Interviewer: The target is a DUF3892 domain-containing protein: MAKWADYGISAVRYNAAHTHINRVRAHPDNGDTIGAAVEYERAVIVKAIKDGYSFITIVSSGGNWQKGQPVYIIKVNGVEYIKTVDNGKEQDNLENLPEF

The starting antibody Fv, numbered sequentially along each chain, is: VH: EVQLVESGGGLVQPGGSLRLSCAASGFTFSNYSMNWVRQAPGKGLEWVGEIKGIYNRYTTHYAESVKGRFTISRDDSKNSLYLQMNSLKTEDTAVYYCARLVKVASYLPGYPVKESPWGQGTTVTVSS VL: DIVMTQTPLSLSVTPGQPASISCKSSQSLLDEFGVQRLNWVLQKPGQSPQRLIYEASNRDSGVPDRFSGSGSGTDFTLKISRVEAEDVGVYYCMQSKDLPTFGQGTKLEIK

The two are predicted to dock like this:
């Protein structure tokens, strides 16, 4: 089974205004398995993407992980956001991932 | 097998232009930032610039010595990296390497240590 | 730009003897997550460069354990405990804290 990315993000915690991510729950993608979750602050994810590591959202379904969407650094009006889609909005957005 | 193969080097007069290519194989090219590094005759290595992969939206960065004169591009459908060199100077004479200069993310548990392959180089000579 | 300074620029070593190469940076290579962004790269005669050491002290896959890196901040050292004929080439330190820059290189030769 081929890897989807270097890491999969399974859950997200936004700030109160829901404009920026504070933390994520991410797992190493080992190819055949998805490893144990670790919580990371937003800054760690941004640096890892800039350092050349790939992230994808993952969703648990039927006891198995399902491939989601790639996570990008996207600039809107000069500010960097982490998003799965280039929608022009001034906010982080990892779609409908569970919040914790 | 990961391979990087440069081409397009040659002799050009000062003020001229030249386009280098780098053919990549053995990895998912679109995922990776790609770099140009050069080595003048008898001298050390000098970073020229980079183009990020798809997850960083293909942003580019350049060494100050080439900014405004060189343009890095890529065609992921052809697994190819390019360097367009304009307004060439004699000090641009060098062997040009394409390379994958990966930073290791040891701050992440379970980080993969990714290979940092280099091509064999192509020679550019800028001379009257 | 972060300036990288290597010493010596040339070494001539009897096989089996140790070698040591110093690299100094114009500013700290410690990044915001505590990683020393210093790499060692070897270019053997007629070959492309290859990474030997990443994060100041970690050997890349397949690199013999006679190679060791150390240091932090602005001062770094590459040591070869027992030089072999296959170790000839030019050794570069390279920082990756910012846009990459290389030291001048240290040419290692066998006496």
């Amino acid at each position: 089974m081929a890897k989807w990315a270097d890491y999969g993000i399974s859950a997200v915690r936004y700030n109160a205004a829901h404009t920026h991510i504070n933390r994520v729950r991410a797992h190493p993608d080992n190819g055949d398995t998805i490893g144990a979750a670790v919580e990371y602050e937003r800054a760690v994810i941004v640096k890892a993407i800039k350092d050349g590591y790939s992230f994808i959202t993952i969703v648990s379904s039927g006891g198995n992980w399902q491939k989601g969407q790639p996570v990008y650094i996207i600039k809107v009006n000069g500010v960097e956001y982490i998003k799965t889609v280039d929608n022009g909005k001034e906010q982080d957005n990892l779609e409908n991932l569970p919040e914790f | 097998e990961v391979q990087l193969v440069e081409s397009g080097g040659g002799l050009v007069q000062p003020g001229g232009s030249l386009r280098l290519s780098c053919a990549a194989s053995g990895f998912t090219f679109s995922n990776y930032s790609m770099n140009w590094v050069r080595q003048a005759p008898g001298k050390g290595l000098e970073w020229v610039g980079e183009i990020k992969g798809i997850y960083n939206r293909y942003t580019t960065h350049y060494a100050e010595s080439v900014k405004g004169r060189f343009t890095i591009s890529r065609d992921d459908s052809k697994n190819s990296l390019y360097l367009q060199m304009n307004s060439l100077k004699t000090e641009d004479t060098a062997v040009y390497y394409c390379a994958r200069l990966v930073k290791v993310a040891s701050y992440l548990p379970g980080y993969p240590v990714k290979e940092s392959p280099w091509g064999q180089g192509t020679t550019v000579t800028v001379s009257s | 730009d972060i300036v990288m300074t290597q010493t010596p620029l040339s070494l001539s070593v009897t096989p089996g003897q140790p070698a040591s190469i110093s690299c100094k940076s114009s500013q700290s290579l410690l990044d915001e997550f505590g990683v020393q962004r210093l790499n060692w790269v070897l270019q053997k005669p007629g070959q492309s460069p290859q990474r030997l050491i990443y994060e100041a002290s970690n050997r890349d896959s397949g690199v013999p354990d006679r190679f060791s890196g150390s240091g932090s901040g602005t001062d770094f050292t590459l040591k070869i405990s027992r030089v072999e004929a296959e170790d000839v080439g030019v050794y570069y330190c390279m920082q990756s804290k910012d846009l990459p820059t290389f030291g001048q290189g240290t040419k290692l030769e066998i006496k």

Designer: Every structure and outcome here is a model's prediction, plausible but unmeasured.

Interviewer: Take VH Y55D+Y107L. In CDR-H2, Tyr55 rests against target Ser54, Pro70 and Tyr72 and pairs backbones with Ile73. In CDR-H3, Tyr107 contacts target Val44, Lys47, Ala48 and Asp51, hydrogen-bonding to the last three. True or false: the variant is predicted to bind less tightly than its parent, the starting design.

Designer: True, far less tightly. No reliable pose emerges. Losing two aromatic surfaces probably hurts, but neither swap can be singled out.

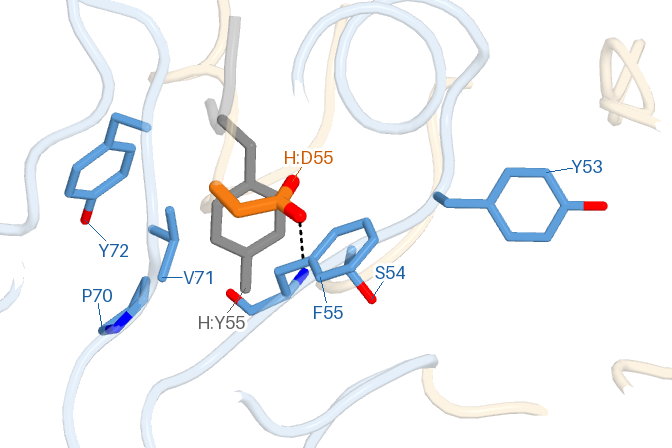
VH Y55D near target Ser54, Pro70 and Tyr72, with the old side chain gray, the new orange and target residues blue. Throughout, dashed lines are the polar contacts of just the one model drawn; a bond that most other predictions lack is treated as absent in the text.

Interviewer: Next is VH A105S + VL D31G. VH Ala105 touches target Tyr53 and bonds to it through the backbone, while VL Asp31 salt-bridges target Lys47. Is predicted binding worse than the parent's?

Designer: Yes, it is worse. Serine hydrogen-bonds to target Asp51 instead, and glycine makes no lasting contact. Either lost interaction could be responsible.

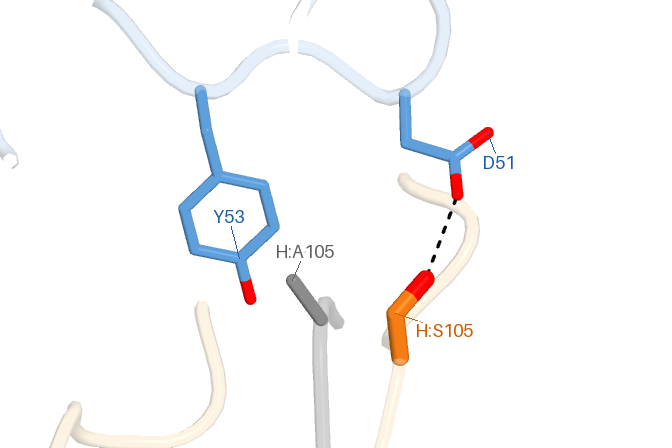
VH A105S beside target Asp51 and Tyr53.

Interviewer: VH Lys114 salt-bridges target Asp6, bonds to the Gly52 backbone and lies against Tyr53. Is K114V expected to bind worse?

Designer: Yes, worse. Valine only grazes Tyr53, and VH Pro109 and Tyr111 lose their backbone bonds to target Tyr7. Lysine's reach and charge probably help position CDR-H3.

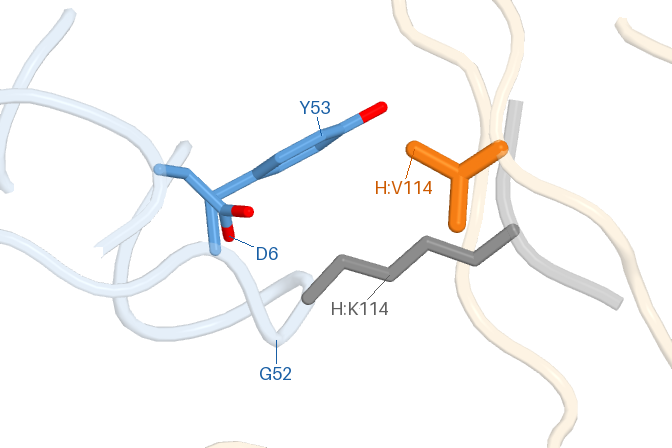
VH K114V with target Asp6, Gly52 and Tyr53.

Interviewer: Say we put V104I into VH, where valine just brushes target Tyr53. Gain, loss, or no real change in predicted binding?

Designer: Gain, so this becomes the parent. Isoleucine touches Tyr53 just as lightly, and the contacts don't explain the improvement.

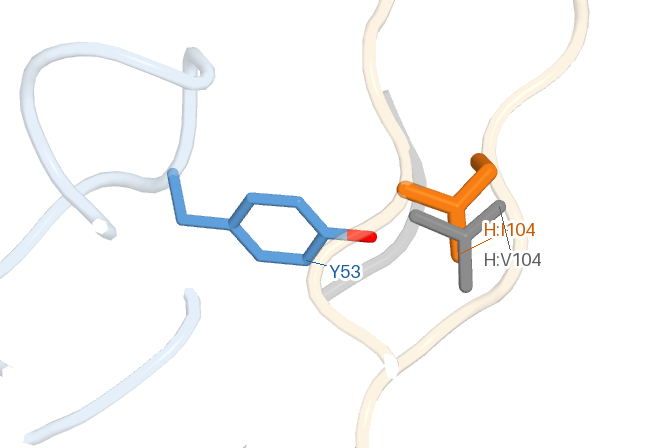
VH V104I beside target Tyr53.

Interviewer: Now VH S33F+I104L. Ser33, in CDR-H1, has no stable contact, and Ile104 skims target Tyr53. True or false: modelled binding is weaker than the parent's.

Designer: False; it is tighter, and both swaps carry forward. VH Phe33 covers target Lys50, Asp51 and Gly52, while VH Leu104 stays peripheral. VH Pro112 gains contact with target Asp6 and Tyr7, though VH Ile54 leaves target Tyr72. The ring plausibly fills unused space, but its contribution isn't isolated.

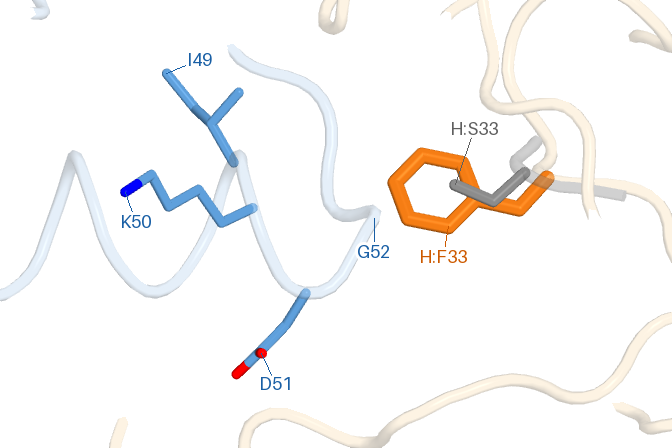
VH S33F with target Lys50, Asp51 and Gly52.

Interviewer: VH Leu108 nestles against target Tyr7 and Tyr40. Is L108F predicted to be worse at binding than the new parent?

Designer: Yes, much worse, and the model can't place the antibody with confidence. A bulky, rigid ring may not fit where leucine does.

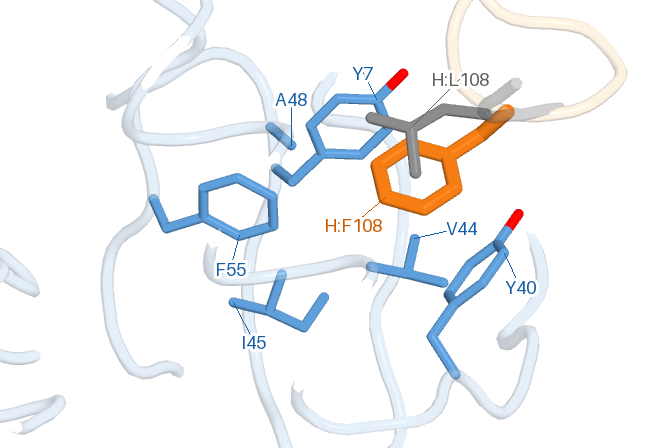
VH L108F among target Tyr7, Tyr40, Val44 and Phe55.

Interviewer: And is VH L108E, replacing that leucine beside the same tyrosines, going to bind worse in the model?

Designer: Yes, far worse, again without a dependable pose. Burying a charge is probably costly, so the site seems selective for both size and hydrophobicity.

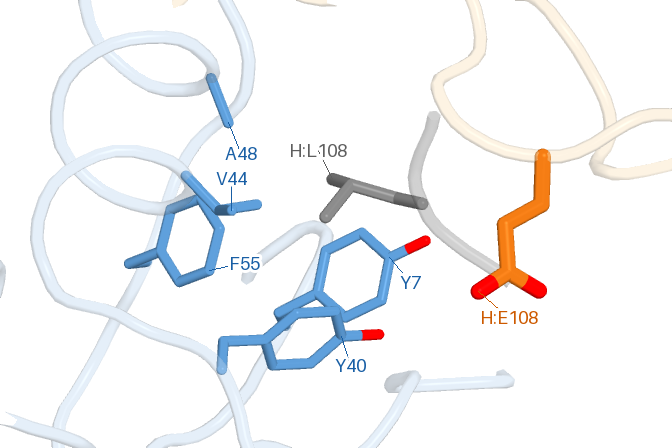
VH L108E laid onto the parent's pose, near target Tyr7, Tyr40 and Phe55.

Interviewer: Say we make VH F33Y, adding a hydroxyl to the ring over target Lys50, Asp51 and Gly52. Predicted gain, loss, or no real change?

Designer: A large loss. Tyrosine bonds to the Lys50 backbone but keeps close packing only with Gly52, and VH Pro112 loses target Asp6 and Tyr7. Accommodating the hydroxyl may displace the ring.

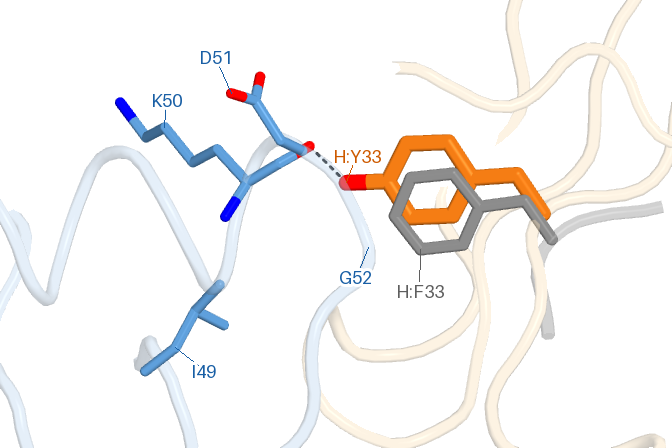
VH F33Y beside target Lys50, Asp51 and Gly52.

Interviewer: VH Pro109 touches target Tyr40 and makes a backbone hydrogen bond to Tyr7. True or false: P109E is computed to bind less tightly than the parent.

Designer: False; it is computed to bind more tightly and becomes the parent. Glu109 makes backbone bonds to both tyrosines and touches target Val38, although VH Pro112 loses its Tyr7 contact. No salt bridge appears, so the benefit may come from the backbone NH that proline lacks.

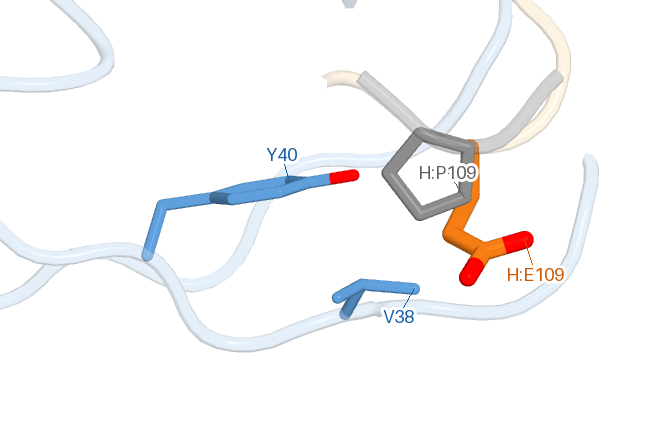
VH P109E with target Val38 and Tyr40.

Interviewer: VH Lys103 leans on target Asp51. Is the K103Y variant a worse binder by prediction?

Designer: Yes, it is worse. Tyrosine still touches Asp51, and VH Leu108 even reaches target Ala48. The contacts don't show why, though a positive charge may suit that aspartate better.

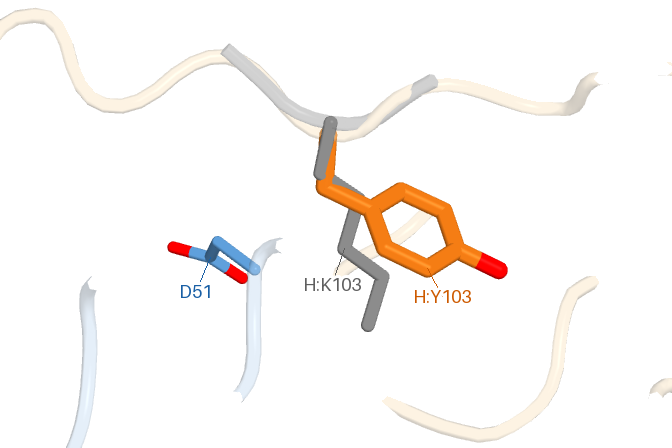
VH K103Y beside target Asp51.

Interviewer: Consider VH Y55R+G110N. Tyr55 still meets target Ser54, Pro70, Tyr72 and Ile73, while Gly110 grazes target Tyr7 and Pro28. Is this expected to bind worse?

Designer: Yes, far worse. Arginine bonds to the target's Phe55 backbone but gives up Pro70 and Ile73, and asparagine settles against Pro28. VH Asn56 loses target Ile49, and VH Pro112 loses its bond to target Tyr53. Both loops seem disturbed, and either swap could be the cause.

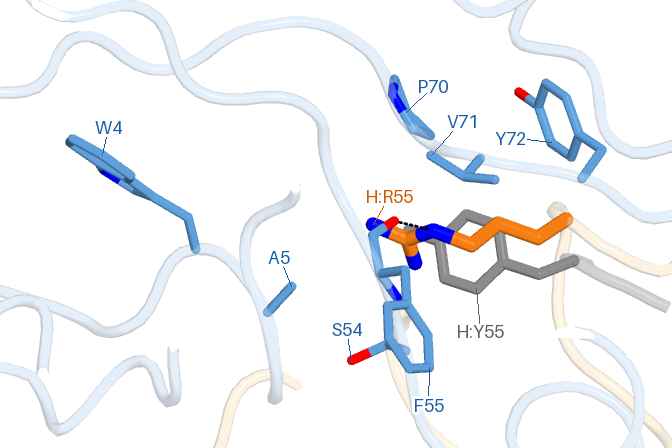
VH Y55R among target Ser54, Phe55, Pro70 and Tyr72.

Interviewer: Say VH K114N replaces the lysine holding target Asp6, Gly52 and Tyr53. Gain, loss, or no real change in modelled binding?

Designer: A large loss. Asparagine keeps none of those contacts, and the backbone bonds from VH Tyr55 to target Ile73 and VH Pro112 to target Tyr53 vanish. Like valine, it probably lacks the necessary length and charge.

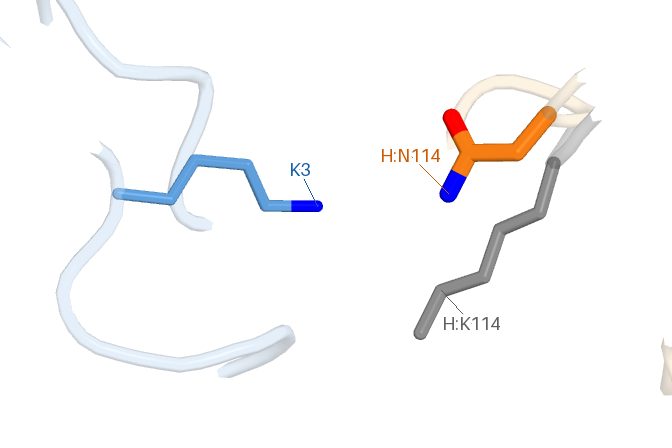
VH K114N near target Lys3, with the parent laid onto the variant's pose.

Interviewer: VH Y55F+R57D changes the ring against target Ser54, Pro70 and Tyr72, and the arginine salt-bridging target Asp86. True or false: predicted binding weakens.

Designer: False; it is roughly equal, and the parent stays. Phenylalanine preserves the packing and the backbone bond to target Ile73, while aspartate finds no steady partner. The hydroxyl and salt bridge both look dispensable, unless the swaps offset each other.

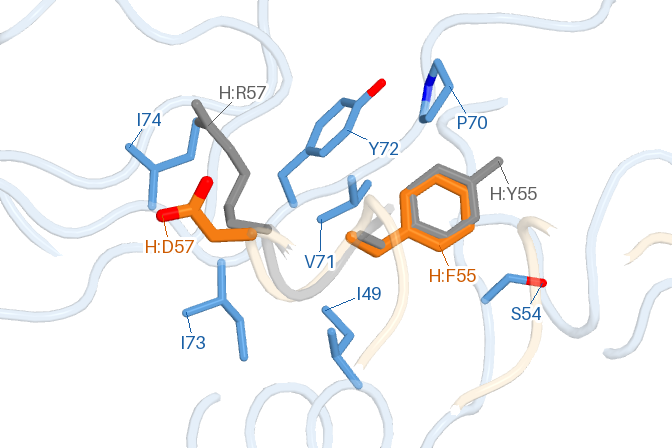
VH Y55F+R57D with target Ser54, Pro70, Tyr72 and Ile73.

Interviewer: VH Pro112 sits against target Asp6 and Tyr53, with a backbone bond to the latter. Is P112S worse at binding in the model?

Designer: Yes, much worse. Serine only brushes target Lys3, Tyr7, Asp29 and Tyr53. VH Leu108 gains contacts, but VH Tyr55, VH Asn56 and VL Glu32 lose some. Proline's rigidity probably holds CDR-H3 in a shape that seats the other loops.

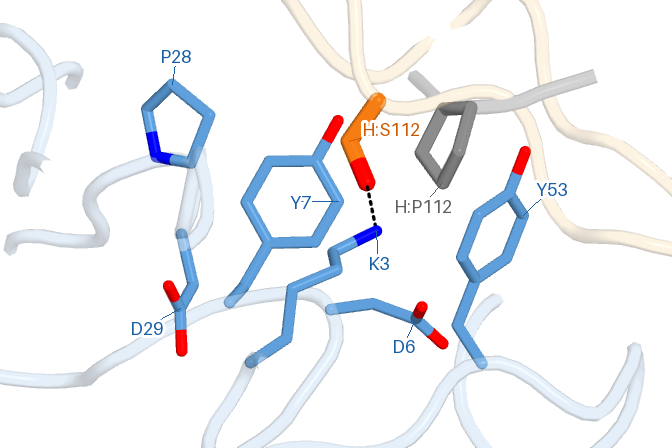
VH P112S near target Lys3, Asp6, Tyr7 and Tyr53.

Interviewer: Is VH Y55H, changing only the residue against target Ser54, Pro70, Tyr72 and Ile73, expected to bind worse?

Designer: No, about equally, so the parent is kept. Histidine loses Tyr72 but retains the rest and bonds to the target's Val71 backbone, while VH Asn31 reaches target Ser54. A flat aromatic ring seems to be enough here.

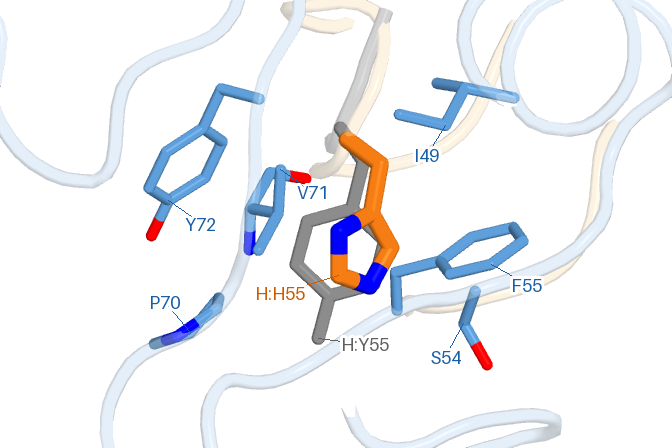
VH Y55H with target Ser54, Pro70, Val71 and Tyr72.

Interviewer: Which design comes out best overall?

Designer: The one carrying VH S33F+V104L+P109E, which has a confidently modelled interface and is predicted to bind far better than the start: VH: EVQLVESGGGLVQPGGSLRLSCAASGFTFSNYFMNWVRQAPGKGLEWVGEIKGIYNRYTTHYAESVKGRFTISRDDSKNSLYLQMNSLKTEDTAVYYCARLVKLASYLEGYPVKESPWGQGTTVTVSS VL: DIVMTQTPLSLSVTPGQPASISCKSSQSLLDEFGVQRLNWVLQKPGQSPQRLIYEASNRDSGVPDRFSGSGSGTDFTLKISRVEAEDVGVYYCMQSKDLPTFGQGTKLEIK

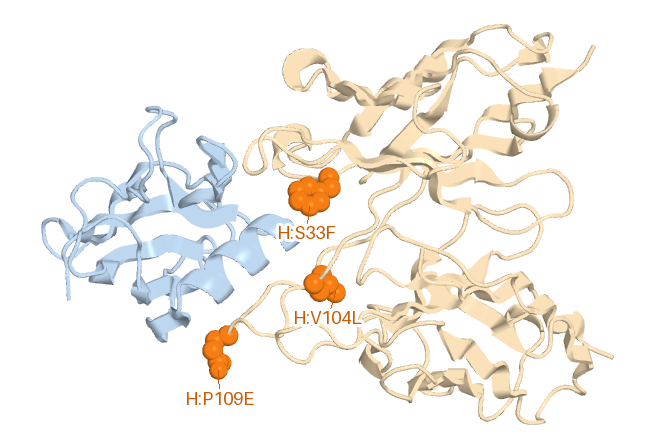
The final complex, with the target pale blue, the binder pale orange and side chains that differ from the start as orange spheres.

Interviewer: What does this target want from a binder?

Designer: The predictions favor a well-seated CDR-H3. That means VH Leu108 against target Tyr7 and Tyr40, rigid VH Pro112 on target Tyr53, and long, positive VH Lys114 reaching target Asp6. They prefer lysine to tyrosine at VH 103, and glutamate to proline at VH 109, probably for its backbone.

Around the target helix, they favor phenylalanine at VH 33, alongside leucine at VH 104. VH Tyr107 and VL Asp31 look worth keeping beside target Lys47, though neither is changed alone. VH 55 accepts tyrosine, histidine or, in a paired swap, phenylalanine.

They argue against a ring or negative charge at VH 108, a hydroxyl on the VH 33 ring, serine at VH 112 and short neutral residues at VH 114. Charge at VH 55 also looks risky, although that evidence comes only from paired swaps.